# Side-chain replacements in a nanobody against a DUF433 protein

The target is a DUF433 domain-containing protein from unclassified Acidobacteriota, possibly one domain of a longer chain.

Target: MSQATTTVPLSTDEAGVLRVAGTRVSLDSVIYAFLEGATPEEIAQAFPTLDLAAIYSVLGYYLQNRAEVEQYLEQRKVEREELRKEIESRFNPQGLRERLLARKNI

Starting nanobody: QVQLQESGGGLVQAGGSLRLSCAASGNTASIDIYGWYRQAPGKEREFVAGIKDGRAAYADSVKGRFTISRDNAKNTVYLQMNSLKPEDTAVYYCAAALSREPFSYWGQGTQVTVSS

The site centres on a target helix, where hydrophobic L83, I87 and F91 lie among charged R84, E86, E88 and R90. Residues are numbered sequentially along each chain, not by an antibody scheme. All structures and binding changes are computed from modelled interfaces, not measured. Each mutant is made from the parent, the best design so far, and replacements always refer to the binder.

## 1. L98Y

L98, in CDR3, makes a backbone hydrogen bond to target R90. The predicted interaction with the L98Y mutant suffers. No reliable pose emerges; since the bond uses the backbone, the tyrosine may act indirectly by disturbing the loop.

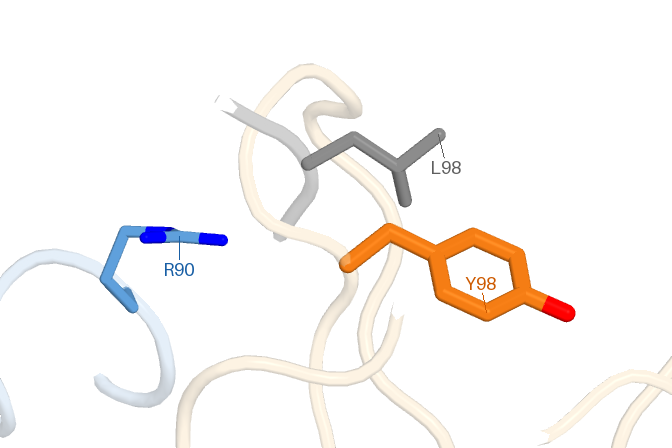
L98Y near target R90, with the old side chain gray, the new one orange and target residues blue. Here and below, any dashes link polar atoms that lie close in one sampled model; the description keeps to bonds found in a majority of the models.

## 2. Y58Q+L98E+S104W

Y58, in CDR2, grazes target R84; L98 bonds to target R90, and S104, in CDR3, rests on target F91. With these replacements, predicted binding is weaker than for the parent. The pose is uncertain, and no single replacement can be blamed.

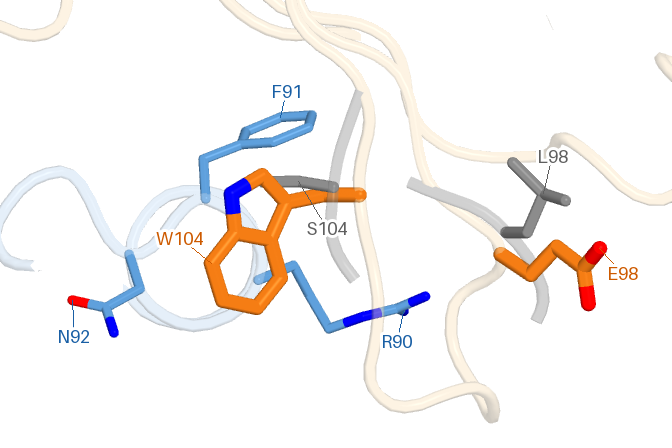
S104W and L98E overlaid on the parent's pose, with target R90, F91 and N92.

## 3. R55N+A95E+L98Y

R55, in CDR2, lies against target A15 and L83; A95, in CDR3, meets target F91, and L98 bonds to target R90. The modelled interface is plausibly much less stable. Its geometry is unresolved, but the loss exceeds that of L98Y alone, possibly because glutamate suits an aromatic neighbour poorly or asparagine lacks arginine's reach.

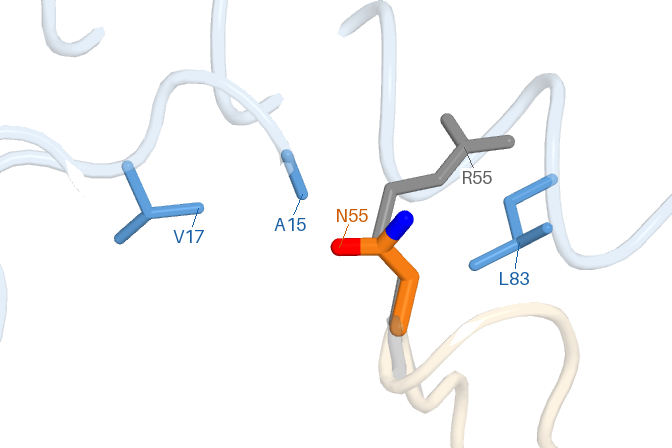
R55N overlaid on the parent's pose, with target A15, V17 and L83.

## 4. Y58D

Y58 has only a marginal contact with target R84. Next to the parent, Y58D is predicted to bind better, and it becomes the new parent. D58 forms a salt bridge with target R80, the likely source of the gain. Binder A57 also reaches target R80, while framework K63 meets target Y32 and G64 makes a backbone hydrogen bond to target S29.

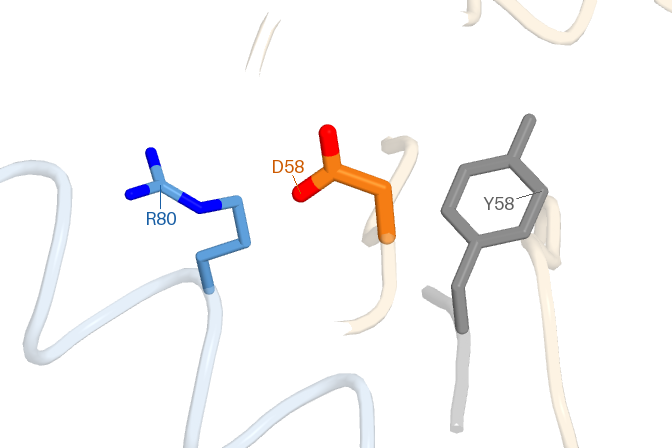
Y58D beside target R80.

## 5. R55M

R55 lies against target L83. Carrying R55M, the binder is expected to attach much less firmly. Methionine only brushes target A15, V17, R76 and L83. Binder K52 gains contact with L83, and binder D60 no longer sits near the like-charged target E81, but neither compensates. Arginine's length and charge may both matter, although the contacts hardly explain so large a loss.

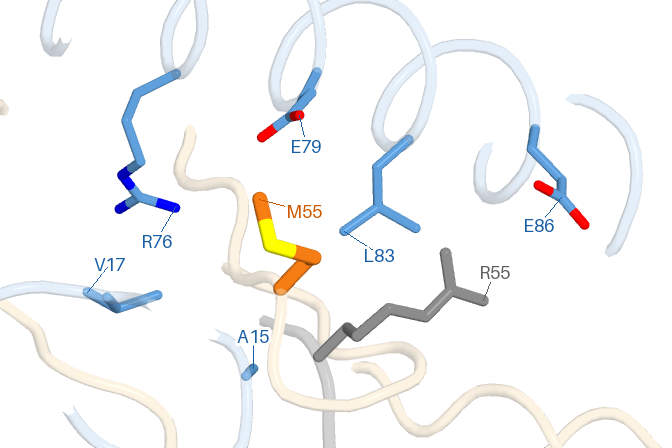
R55M with target A15, V17, R76, E79, L83 and E86.

## 6. Y34E+D58N

Y34, in CDR1, grazes target F91, and D58 pairs with target R80. Versus the parent, this mutant binds far worse in the model. E34 finds no stable partner, N58 only skims target R80 and R84, and binder G64 loses its bond to target S29. Asparagine keeps aspartate's shape without its charge, which points to the lost salt bridge, though Y34E may contribute.

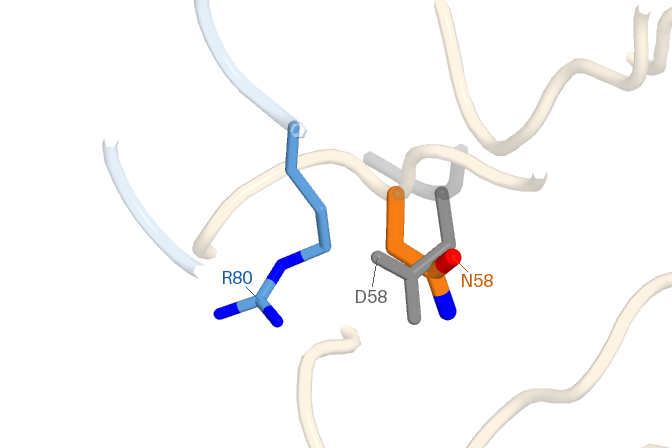
D58N beside target R80.

## 7. D58P+S104T

D58 bridges to target R80, and S104 rests on target F91. The computed interaction suffers. P58 still touches R80 and T104 keeps F91, but binder A57 loses R80. Nonpolar contact is probably a poor substitute for the charge pair.

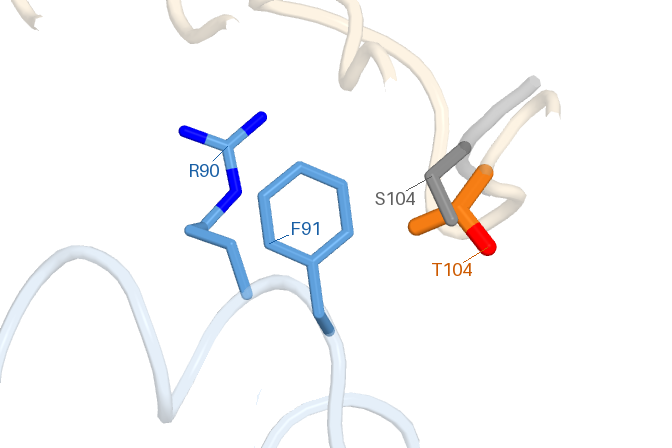
S104T with target R90 and F91.

## 8. A96M+P102Q

In CDR3, A96 lightly touches target F91, and P102 target L96 and R99. With both replaced, predicted binding is weaker than for the parent. M96 stays at the edge of F91 and Q102 grazes target R90, to which binder E101 gains a backbone hydrogen bond. These contacts do not explain the decline; removing proline may loosen the loop.

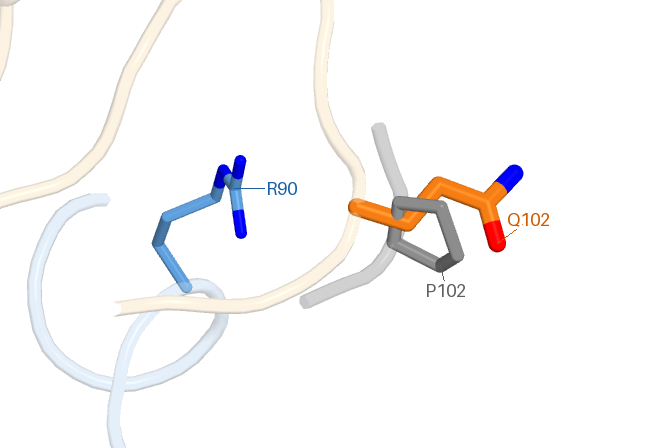
P102Q beside target R90.

## 9. G50Y+A56E+A97V

In CDR2, G50 scarcely reaches target I87, and A56 target R80 and L83; A97, in CDR3, contacts target R90 and F91. The modelled interface is plausibly more stable, and all three replacements are carried forward.

Y50 covers target R84, I87, E88 and F91 and hydrogen-bonds to E88. E56 forms salt bridges with target R19 and R24, and V97 retains F91. Binder R55 now pairs with target E86, although binder K52 approaches the like-charged target R90 and some packing is lost elsewhere. Filling the space above glycine and complementing the target's arginines both plausibly help, but their effects are not separated.

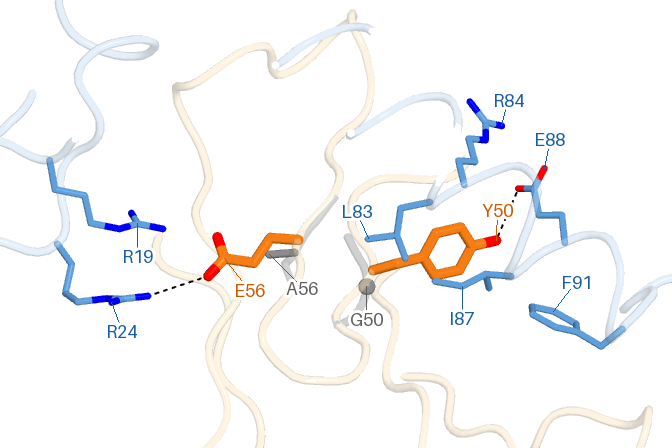
G50Y and A56E with target R19, R24, L83, R84, I87, E88 and F91.

## 10. Y50H+G54R+E101D

Y50 spans the target helix and bonds to E88; G54, in CDR2, grazes target A15, and E101 target R90. Next to the parent, the mutant is predicted to bind worse. H50 keeps target I87, E88 and F91 but loses R84 and the hydrogen bond, while D101 remains peripheral. A new salt bridge from R54 to target E14 apparently fails to offset the smaller ring.

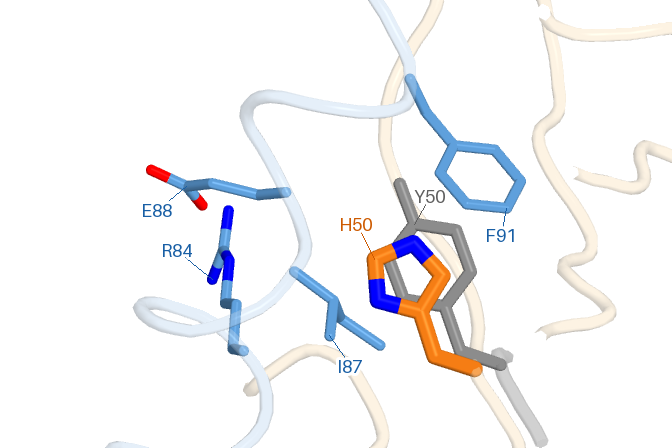
Y50H with target R84, I87, E88 and F91.

## 11. D32Y+S99F

Both binder residues engage target R90: D32, in CDR1, by a salt bridge, and S99, in CDR3, by a backbone hydrogen bond. Carrying these replacements, the binder is expected to attach much less firmly. Its Y32 lies against R90 and hydrogen-bonds to it, whereas F99 has no lasting contact. R90 probably prefers a charged partner, but the lost backbone bond could also matter.

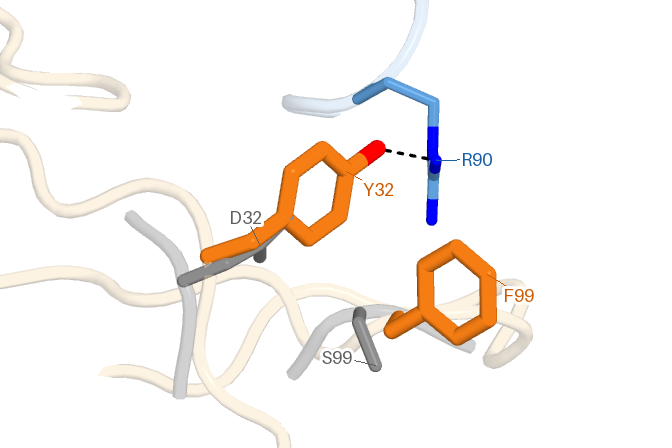
D32Y and S99F around target R90.

## 12. P102R

P102 now just reaches target R90. Versus the parent, P102R is predicted to bind about equally well, and it is not kept. R102 skims target S89, R90, F91 and N92, while framework S17 and S83 gain contacts with target P48 and A46. Position 102 seems peripheral, and proline is evidently not essential in this parent.

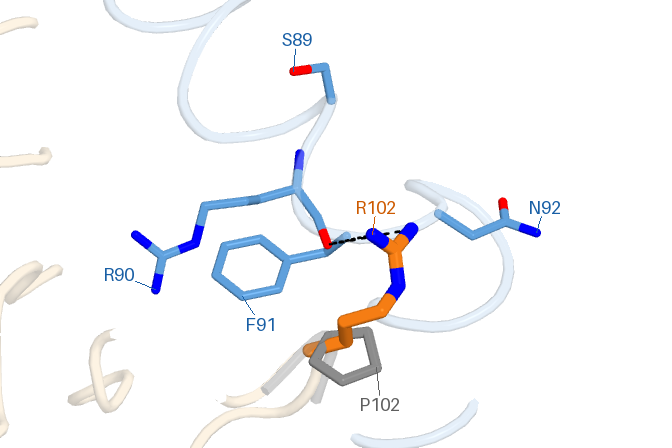
P102R with target S89, R90, F91 and N92.

## 13. R55Y

R55 lies against target L83 and pairs with target E86. The predicted interaction with R55Y suffers greatly. No dependable pose is found, but a rigid, neutral ring presumably cannot reproduce arginine's combination of flexible stem and positive tip.

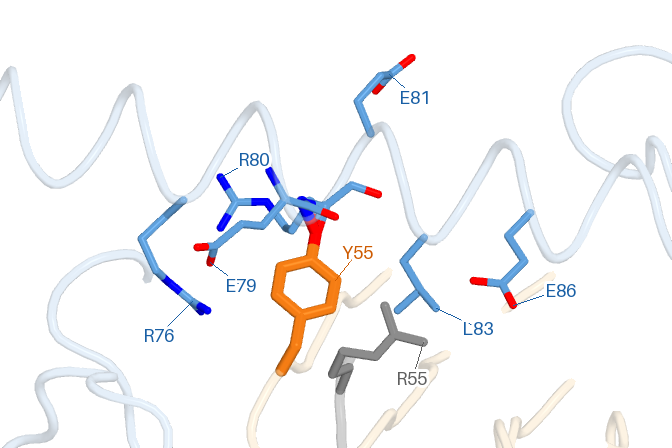
R55Y with target R76, E79, R80, E81, L83 and E86.

## 14. I33L+D58G

I33, in CDR1, contacts target I87, and D58 bridges to target R80. With I33L+D58G in place, computed binding is far weaker than for the parent. The pose is uncertain. Glycine cannot form the salt bridge, consistent with the other losses of D58, though the altered branching at position 33 may add to the cost.

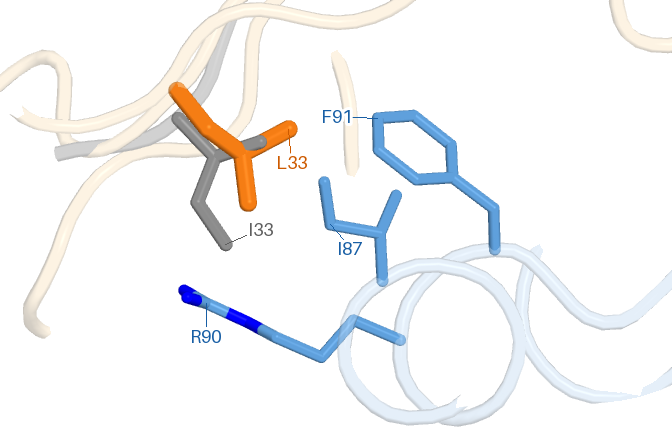
I33L with target I87, R90 and F91.

## 15. Y50R+E101D

Y50 covers target R84, I87, E88 and F91, while E101 grazes target R90. The modelled interface is plausibly much less stable. The binder cannot be placed with confidence. Arginine would put a positive charge near target R84 and hydrophobic I87, making it the likelier cause, although E101D is never tested alone.

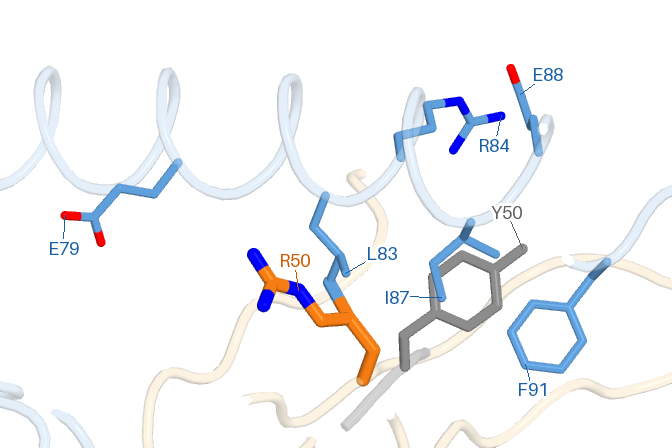
Y50R with target E79, L83, R84, I87, E88 and F91.

## 16. E56W+V97F+L98Y

E56 pairs with target R19 and R24, V97 contacts target F91, and L98 bonds to target R90. Next to the parent, the mutant is predicted to bind far worse. W56 trades its salt bridges for packing against target R80, F97 keeps F91, and Y98 loses the backbone bond. Binder S104 also leaves F91. Added aromatic bulk seems not to repay the lost polar interactions.

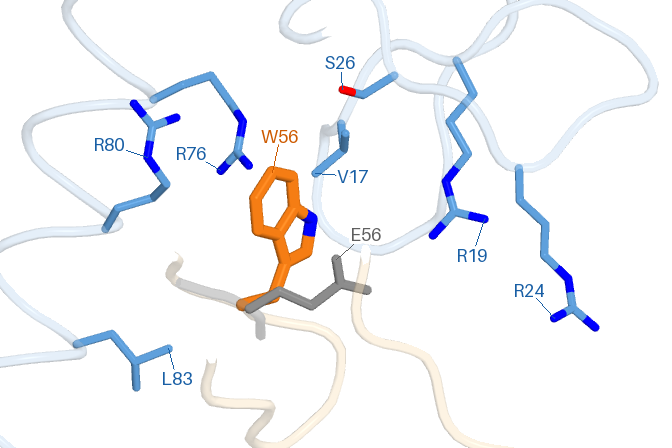
E56W with target V17, R19, R24, S26, R76, R80 and L83.

## 17. G54V+S104R

G54 hardly contacts target A15, and S104 rests on target F91. Carrying G54V+S104R, the binder is expected to attach more firmly, and both replacements are kept. V54 sits against target E14 and A15, R104 retains F91, and binder P102 meets target L96, although Y50 loses F91 and K52 loses target I87. Valine may fill a gap beside the target loop, and arginine may suit the aromatic ring, but neither is isolated.

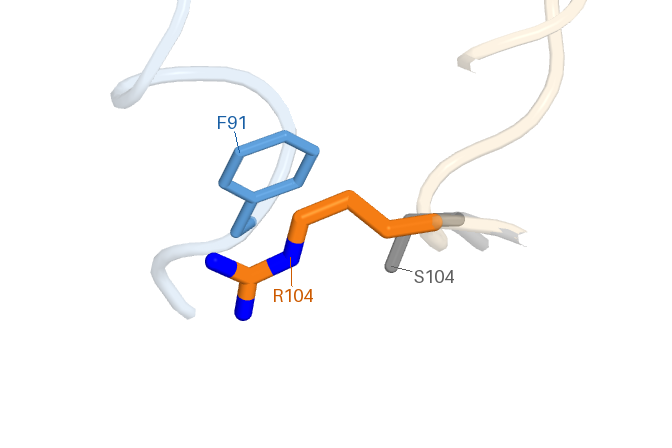
S104R beside target F91, with the parent overlaid on the mutant's pose.

## What the target favors

The best design carries G50Y+G54V+A56E+Y58D+A97V+S104R. It is predicted to bind far better than the starting nanobody, with a confidently modelled interface.

Final nanobody: QVQLQESGGGLVQAGGSLRLSCAASGNTASIDIYGWYRQAPGKEREFVAYIKDVREADADSVKGRFTISRDNAKNTVYLQMNSLKPEDTAVYYCAAVLSREPFRYWGQGTQVTVSS

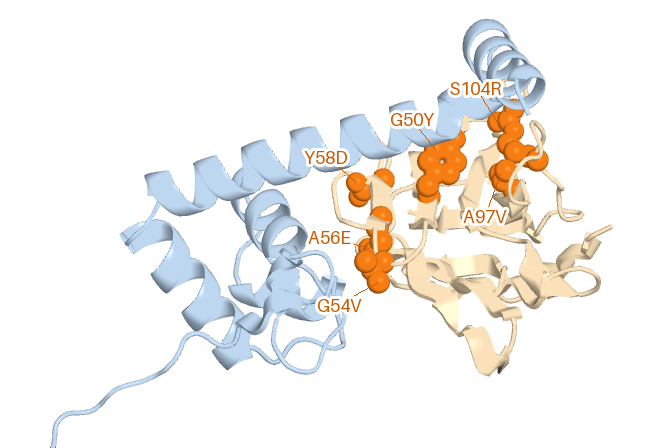
The final complex, with the target pale blue, the binder pale orange and replaced side chains as orange spheres.

The predictions favor acidic partners for the target's arginines: binder D58 for R80, E56 for R19 and R24, and D32 for R90. Of these, only D58 is supported by a single replacement. Target E86 pairs with binder K52 and R55, and replacing R55 alone with methionine or tyrosine is very costly.

Between these charges, the models favor close packing on the target helix: binder Y50 over R84, I87 and E88, I33 on I87, and V97 and R104 on F91. Compact V54 fits against the target loop at E14 and A15. Most of this evidence comes from combined replacements.

The predictions argue against neutralizing the salt bridges, exchanging Y50 for histidine or arginine, and placing tyrosine at binder position 98. Aromatic bulk fares well where it fills empty space, and poorly where it displaces a charge pair.